Student: The target is a DNA-binding response regulator of the OmpR family, from Bacilli, possibly just one domain of it: MTGADDYISKPFNPLELTARVKALLRRASYQQPAVENDRIQISSLEIDKQSHEVTANGRAIKLPAIEFDILYLLAKNRGRVFGSEEIFEKIWNEPGAGSNKTVMVHISNLRDKIEAALPGESIIQTVWGVGYKVDK

The starting design is an 82-residue minibinder: SLEMDVAEVVSELKKIAEDPRVSEYHKSVIRKQIVVLESQLKNGTVSEDFLMKLVDYLKGNIRRSIARRAIVALYRAIEAHQ

Folding the sequences together gives this model.
Amino acid sequence: MTGADDYISKPFNPLELTARVKALLRRASYQQPAVENDRIQISSLEIDKQSHEVTANGRAIKLPAIEFDILYLLAKNRGRVFGSEEIFEKIWNEPGAGSNKTVMVHISNLRDKIEAALPGESIIQTVWGVGYKVDK
Amino acid sequence: SLEMDVAEVVSELKKIAEDPRVSEYHKSVIRKQIVVLESQLKNGTVSEDFLMKLVDYLKGNIRRSIARRAIVALYRAIEAHQ
């Protein structure tokens, strides 16, 4: 044991520095998942924006364009509650006043298709008096 | 009749509000809506929109196996409302 070894060990070990840089790069890459780009995984559902496809455990669920767009909007913004008027405005590109029934009907049809594919799983939640969200 | 169908809805919602598989949060929301619906029934002001909101909430928050009878009763009440 010499003071030179202790003194030298204070500087960085090149191999250790390389490993630390690789770990930081993995963490940075890990924090930018593909979900933000085109695909979203919610429970057993996979939603692919580019192909406009939804699968449940690998089985395709056929959704009309409006139902897909609503599902994607909610899934892309996990945890955020969207009121019916806001959903209508974003999906139809029109003012959403008086749109509650229209949005409810589309979400009801969407939920029935998800229930048929994934019995017992609740994907799109209703927050009473406020709107809709996906938390999973 | 609408009154009979809504009474069945109330009965089925009460069963959900007592089901141990349902969270206390959702039971609380459902119990509040039972009170509203009972008031509407008493005053002759049952609205189709309110019944549809109940379907919407059940489908979104309660396992379908638990909610099925209430959802069926609600659809019957909605049809009777027309």

All structures here are predicted, and every verdict on binding is computed from their interfaces rather than measured.

Is p.Arg64Lys predicted to help or hurt?

Tutor: It hurts badly. Arg64, in the binder's fourth helix, forms a salt bridge with the target's Asp112 and rests against its Glu115. Lysine keeps the Glu115 contact but loses the bridge. Positive charge alone seems insufficient, perhaps because the bridge needs arginine's longer reach and broad guanidinium group.

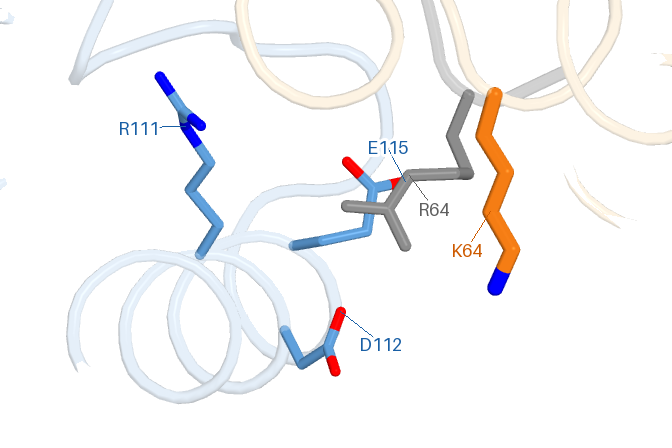
The p.Arg64Lys replacement beside the target's Arg111, Asp112 and Glu115, with the old side chain gray, the new one orange and target residues blue. Dashes in these pictures mark polar contacts in a single prediction; some don't hold up in repeat predictions, and the text doesn't count them.

Student: Is the modelled binding tighter or looser after p.Gln33Ile?

Tutor: Much looser. Gln33, in the binder's second helix, lies against Trp128, a loop residue of the target. With isoleucine, the complex cannot be placed reliably, so there are no new contacts to read. A hydrophobic residue might seem a natural partner for tryptophan, but isoleucine branches near the backbone and may fit poorly where flexible glutamine does.

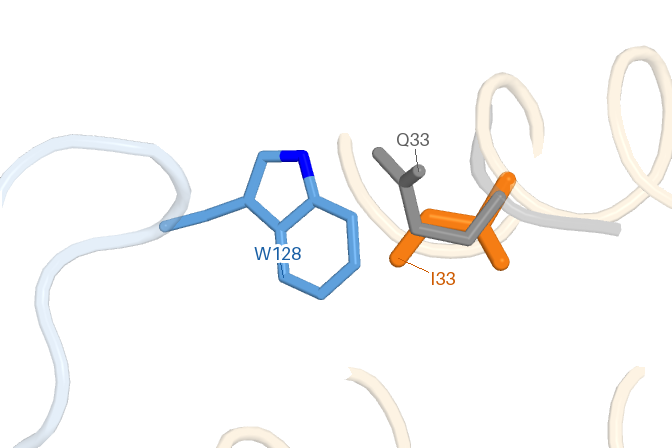
The p.Gln33Ile replacement with the target's Trp128.

Student: Should the p.Lys59Asp variant bind less or more avidly than the best design so far?

Tutor: Less avidly, by prediction. Lys59, in the binder's third helix, hydrogen-bonds to the target's Ser108 and forms a salt bridge with its Asp112. Aspartate loses both and puts a negative charge near Asp112, where it is probably repelled. The binder's Asp56 gains packing against the target's Thr126, but that does not compensate.

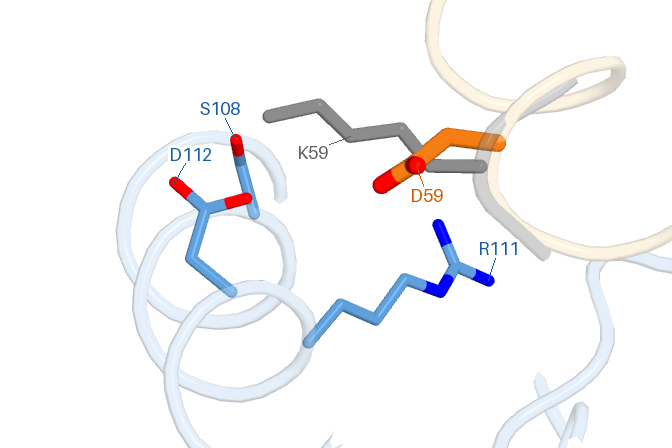
The p.Lys59Asp replacement near the target's Ser108, Arg111 and Asp112.

Student: Does p.Phe50Tyr cost us anything in predicted binding?

Tutor: Yes, binding is lost. Phe50, in the binder's third helix, sits against the target's Trp128, and tyrosine does too, so the contacts do not explain the decline. One possibility is that the added hydroxyl lands among nonpolar groups without a hydrogen-bonding partner.

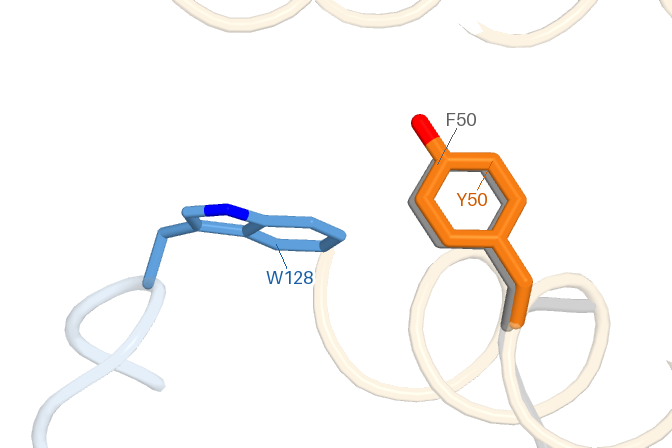
The p.Phe50Tyr replacement next to the target's Trp128.

Student: Is p.Gly60Glu expected to bind better, worse or the same as the best design so far?

Tutor: Far worse. Gly60, in the binder's third helix, makes a backbone hydrogen bond to Ser122 in a target loop. The glutamate variant has no dependable binding arrangement. Having no side chain, glycine lets a helix approach its partner closely, and a long, charged side chain may prevent that.

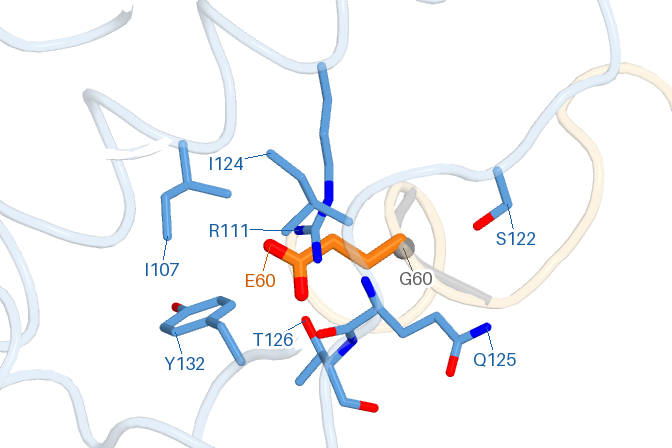
The p.Gly60Glu variant laid onto the earlier design's pose, with target residues including Arg111, Ser122 and Thr126.

Student: In deciding what to keep, should we expect p.Gly60Thr to bind worse than the best design so far?

Tutor: Yes, the prediction is much worse. Again the binder's placement is uncertain, leaving no trustworthy counterpart to Gly60's bond with the target's Ser122. Threonine is smaller than glutamate and neutral, which suggests that the trouble is lack of room more than charge.

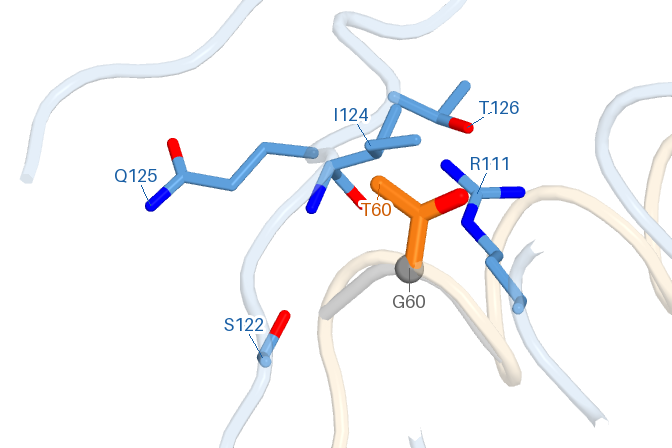
The p.Gly60Thr variant superimposed on the earlier design's pose, with target residues including Ser122, Ile124 and Thr126.

Student: Does p.Lys59His help or hurt in the predictions?

Tutor: It hurts greatly. The binder's histidine touches the target's Ser108 and Arg111 and hydrogen-bonds to its Asp112, but lysine's salt bridge and its hydrogen bond to Ser108 are gone. A rigid, mostly uncharged ring seems a poor substitute for a flexible cation, although the contacts leave unclear why it fares even worse than aspartate.

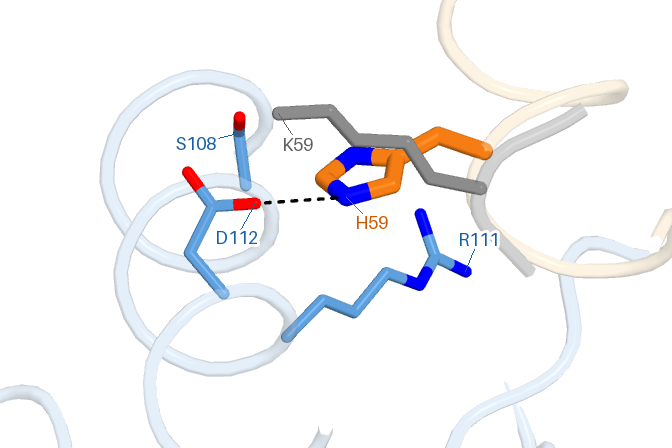
The p.Lys59His replacement beside the target's Ser108, Arg111 and Asp112.

Student: Tighter or looser predicted binding after p.Tyr57Asp?

Tutor: Far looser. Tyr57, in the binder's third helix, lays its ring against the target's Thr126 and Trp128. With aspartate, no reliable complex emerges. The likely reason is that a short, charged group cannot cover that surface and is costly to shield from water.

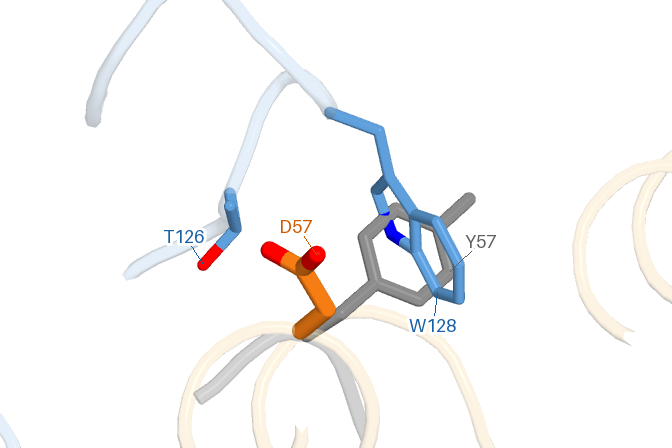
The p.Tyr57Asp replacement with the target's Thr126 and Trp128.

Student: Is p.Lys53Met predicted to bind less or more avidly than the best design so far?

Tutor: More avidly, so it is carried forward. Lys53, in the binder's third helix, lies against the target's Met104 and Trp128 without forming a salt bridge. Methionine keeps only the Trp128 contact, so the gain does not come from extra partners. It plausibly supplies a similarly slender, flexible chain without bringing a charge into nonpolar surroundings.

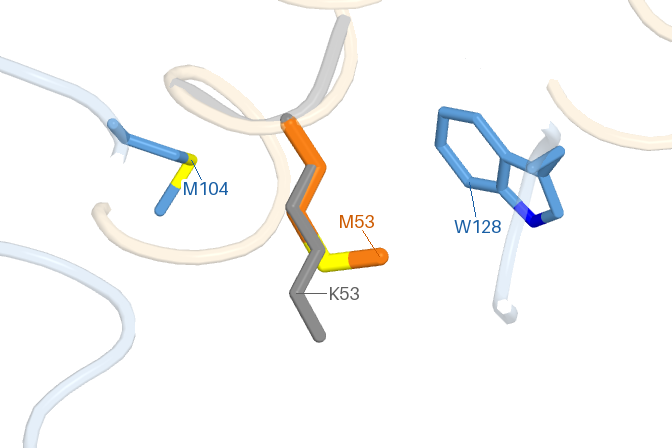
The p.Lys53Met replacement near the target's Met104 and Trp128.

Student: Does p.Ser28Ala, added to that design, cost any modelled binding?

Tutor: No cost; binding holds at about the same level. Position 28 is in the binder's second helix, and neither serine nor alanine touches the target consistently. Alanine generally favors helices, but no benefit shows here, so the best design so far keeps Ser28.

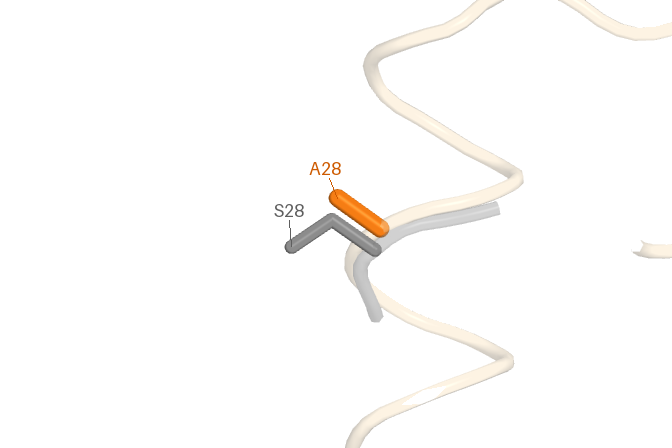
The p.Ser28Ala replacement, with no target residue close enough to draw.

Student: Is the computed binding of p.Met53Tyr better, worse or the same as that of the best design so far?

Tutor: Much worse. The binder's Met53 nestles against the target's Trp128, whereas the tyrosine variant finds no convincing placement. Since lysine is accommodated and methionine preferred, the site seems to need a narrow, bendable chain and to lack room for a broad ring.

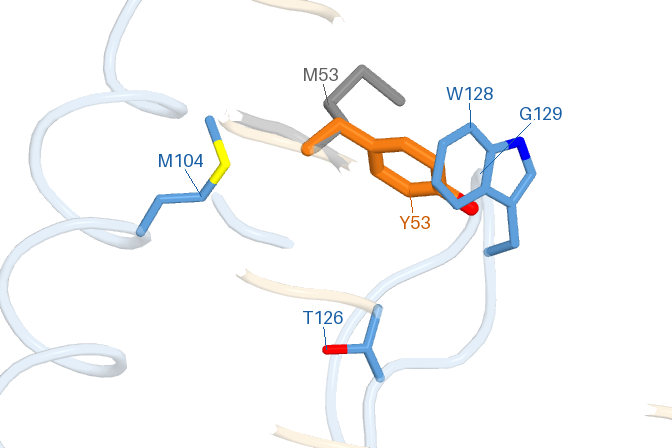
The p.Met53Tyr variant laid onto the earlier design's pose, with target residues including Met104, Thr126 and Trp128.

Student: Would we set p.Lys59Ser aside as a weaker predicted binder than the best design so far?

Tutor: Yes, it comes out worse. The binder's serine only grazes the target's Arg111, giving up lysine's bonds to Ser108 and Asp112. The binder's Asp56 again picks up packing on the target's Thr126 without rescuing the design. Serine is neutral, so losing lysine's interactions appears harmful even without charge repulsion.

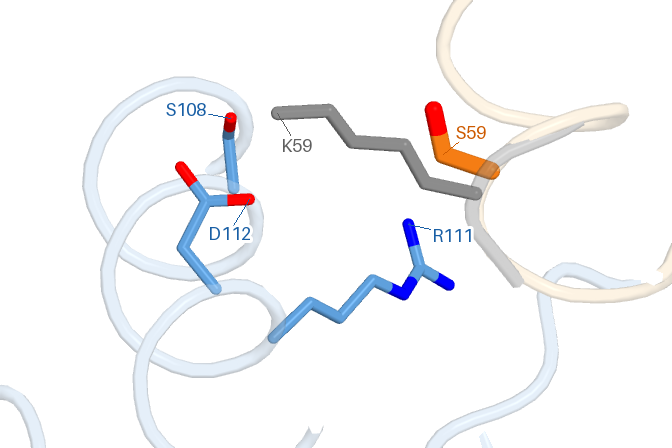
The p.Lys59Ser replacement near the target's Ser108, Arg111 and Asp112.

Student: Should p.Leu54Tyr help or hurt?

Tutor: It hurts severely in the prediction. Leu54, in the binder's third helix, contacts the target's Trp128. Tyrosine does too, but the binder's Phe50 loses its contact with Trp128, and its Tyr57 loses the target's Thr126. A new hydrogen bond from the binder's Tyr75 to the target's Ser108 does not offset this. The larger ring probably crowds its neighbors and shifts the interface.

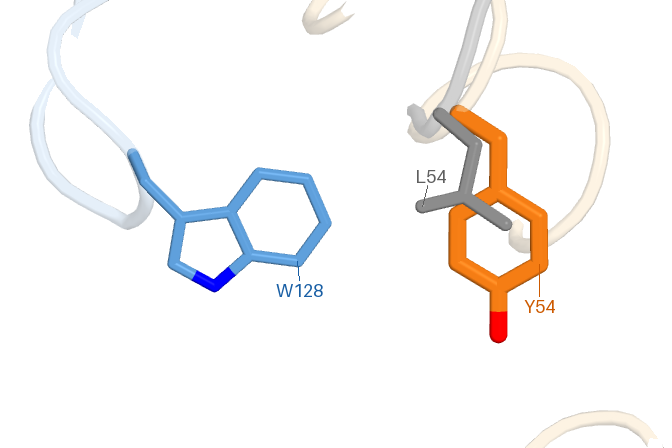
The p.Leu54Tyr replacement beside the target's Trp128.

Student: Is binding expected to be tighter or looser after p.Ser28Glu?

Tutor: Neither, really. Like serine, glutamate at binder position 28 makes no lasting contact with the target. With both alanine and glutamate tolerated, this position seems to matter little to the interface. Ser28 stays.

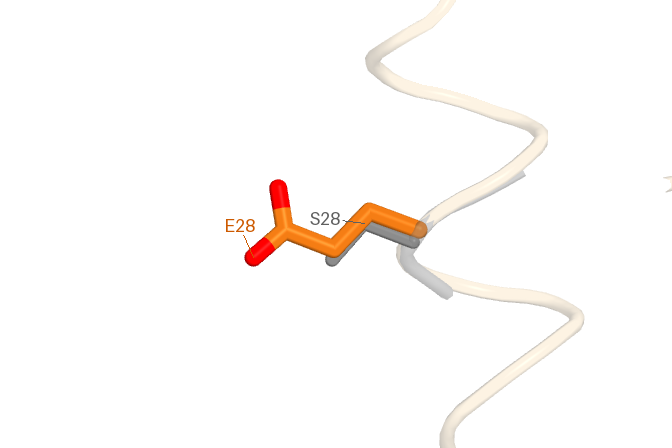
The p.Ser28Glu replacement, too far from the target for any of its residues to be drawn.

Student: Does p.Gly60Asn bind less or more avidly in the models than the best design so far?

Tutor: Far less avidly. The arrangement in which the binder's Gly60 bonds to the target's Ser122 gives way to an uncertain one. Asparagine can often adopt backbone shapes that suit glycine, yet it joins glutamate and threonine here. Their side chains may all be too large for the gap.

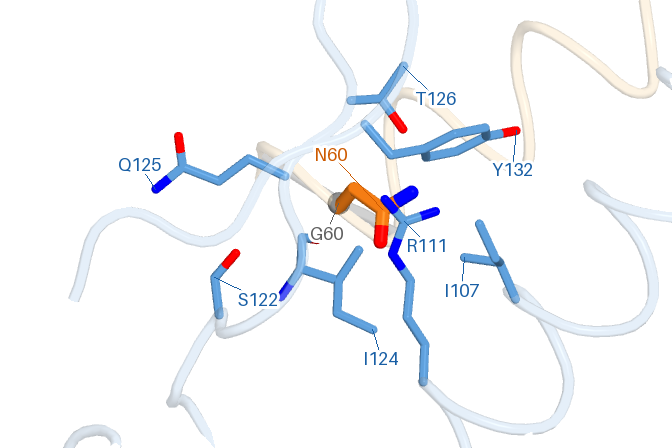
The p.Gly60Asn variant superimposed on the earlier design's pose, with target residues including Arg111, Ser122 and Thr126.

Student: Does p.Lys59Asn cost us any predicted binding?

Tutor: Yes, some binding is lost. The binder's asparagine merely brushes the target's Arg111 and replaces neither the Ser108 hydrogen bond nor the Asp112 salt bridge. Aspartate, histidine, serine and asparagine all lack lysine's combination of reach and firm positive charge, which is probably what this position needs.

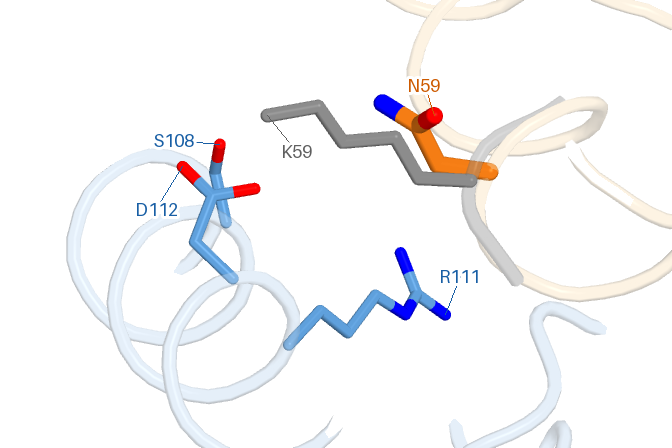
The p.Lys59Asn replacement with the target's Ser108, Arg111 and Asp112.

Student: Is p.Tyr25Glu predicted to be better, worse or the same for binding, compared with the best design so far?

Tutor: Better, and it is carried forward alongside Met53. Position 25 lies in the binder's second helix, and neither tyrosine nor glutamate stays in touch with the target, so the contacts offer no explanation. Glutamate near the start of a helix can stabilize it, but that is only a guess here.

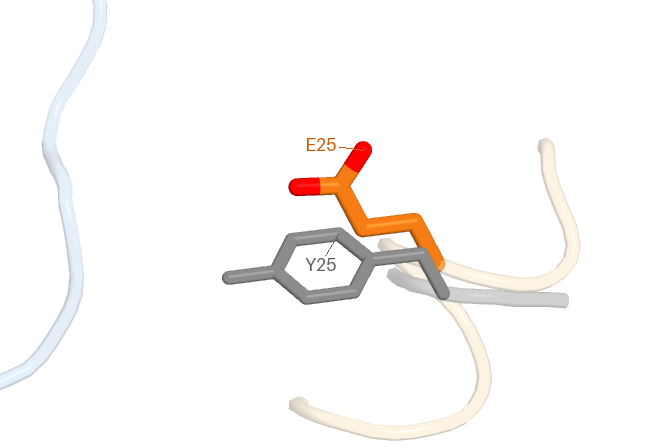
The p.Tyr25Glu replacement, with no target residue near enough to show.

Student: In choosing what to keep, should we expect p.Asp56Tyr to bind worse than the best design so far?

Tutor: Yes, far worse by prediction. Asp56, in the binder's third helix, forms a salt bridge with the target's Arg111, hydrogen-bonds to its Thr126 and Tyr132, and rests against Met104 and Tyr132. Backbone hydrogen bonds also link it to Arg111 and Thr126. With tyrosine, the complex has no reliable arrangement. A bulky, neutral ring presumably cannot fit or sustain a network built around a small carboxylate.

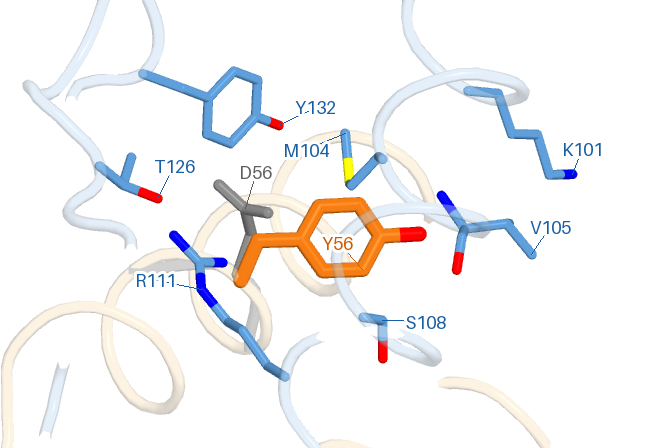
The p.Asp56Tyr variant laid onto the earlier design's pose, with target residues including Met104, Arg111, Thr126 and Tyr132.

Student: Which design is best overall?

Tutor: The one carrying p.Tyr25Glu+p.Lys53Met. Its modelled interface is confident, and it is predicted to bind far better than the starting design.

Its sequence is: SLEMDVAEVVSELKKIAEDPRVSEEHKSVIRKQIVVLESQLKNGTVSEDFLMMLVDYLKGNIRRSIARRAIVALYRAIEAHQ

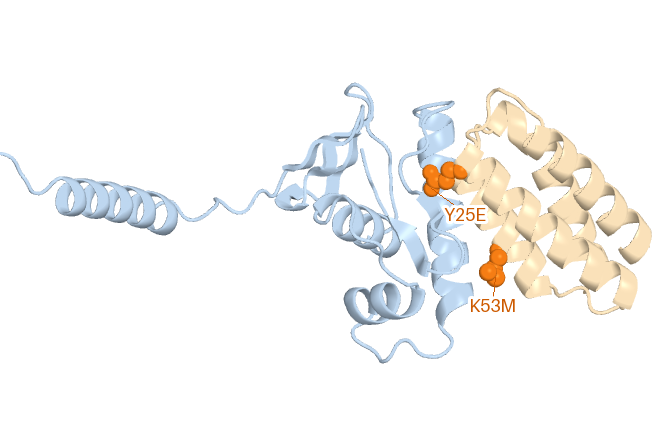
The whole final complex, with the target pale blue, the binder pale orange and the side chains that differ from the start as orange spheres.

Student: What does this target want from a binder?

Tutor: The predictions favor a snug, largely nonpolar cradle for the target's Trp128, formed by the binder's Val29, Gln33, Phe50, Met53, Leu54 and Tyr57. Shape appears to matter as much as hydrophobicity. Flexible methionine is preferred at 53, while tyrosine at 50, 53 or 54, isoleucine at 33 and aspartate at 57 are disfavored.

They also favor specific polar partners. The binder's small, acidic Asp56 engages the target's Arg111, Thr126 and Tyr132, while its long, positive Lys59 and Arg64 pair with the target's Asp112. Glycine at binder position 60 seems necessary for a close approach to the target's Ser122. The binder's Met52 lies against the target's Lys101 and Met104, and its Asn61 bonds to the backbone of the target's Thr126, though neither position is varied here.

Away from the interface, binder position 28 tolerates the changes tried, and glutamate beats tyrosine at 25. Within it, the predictions favor avoiding extra bulk at 56 and 60, shorter neutral or acidic side chains at 59, and even the seemingly conservative lysine at 64.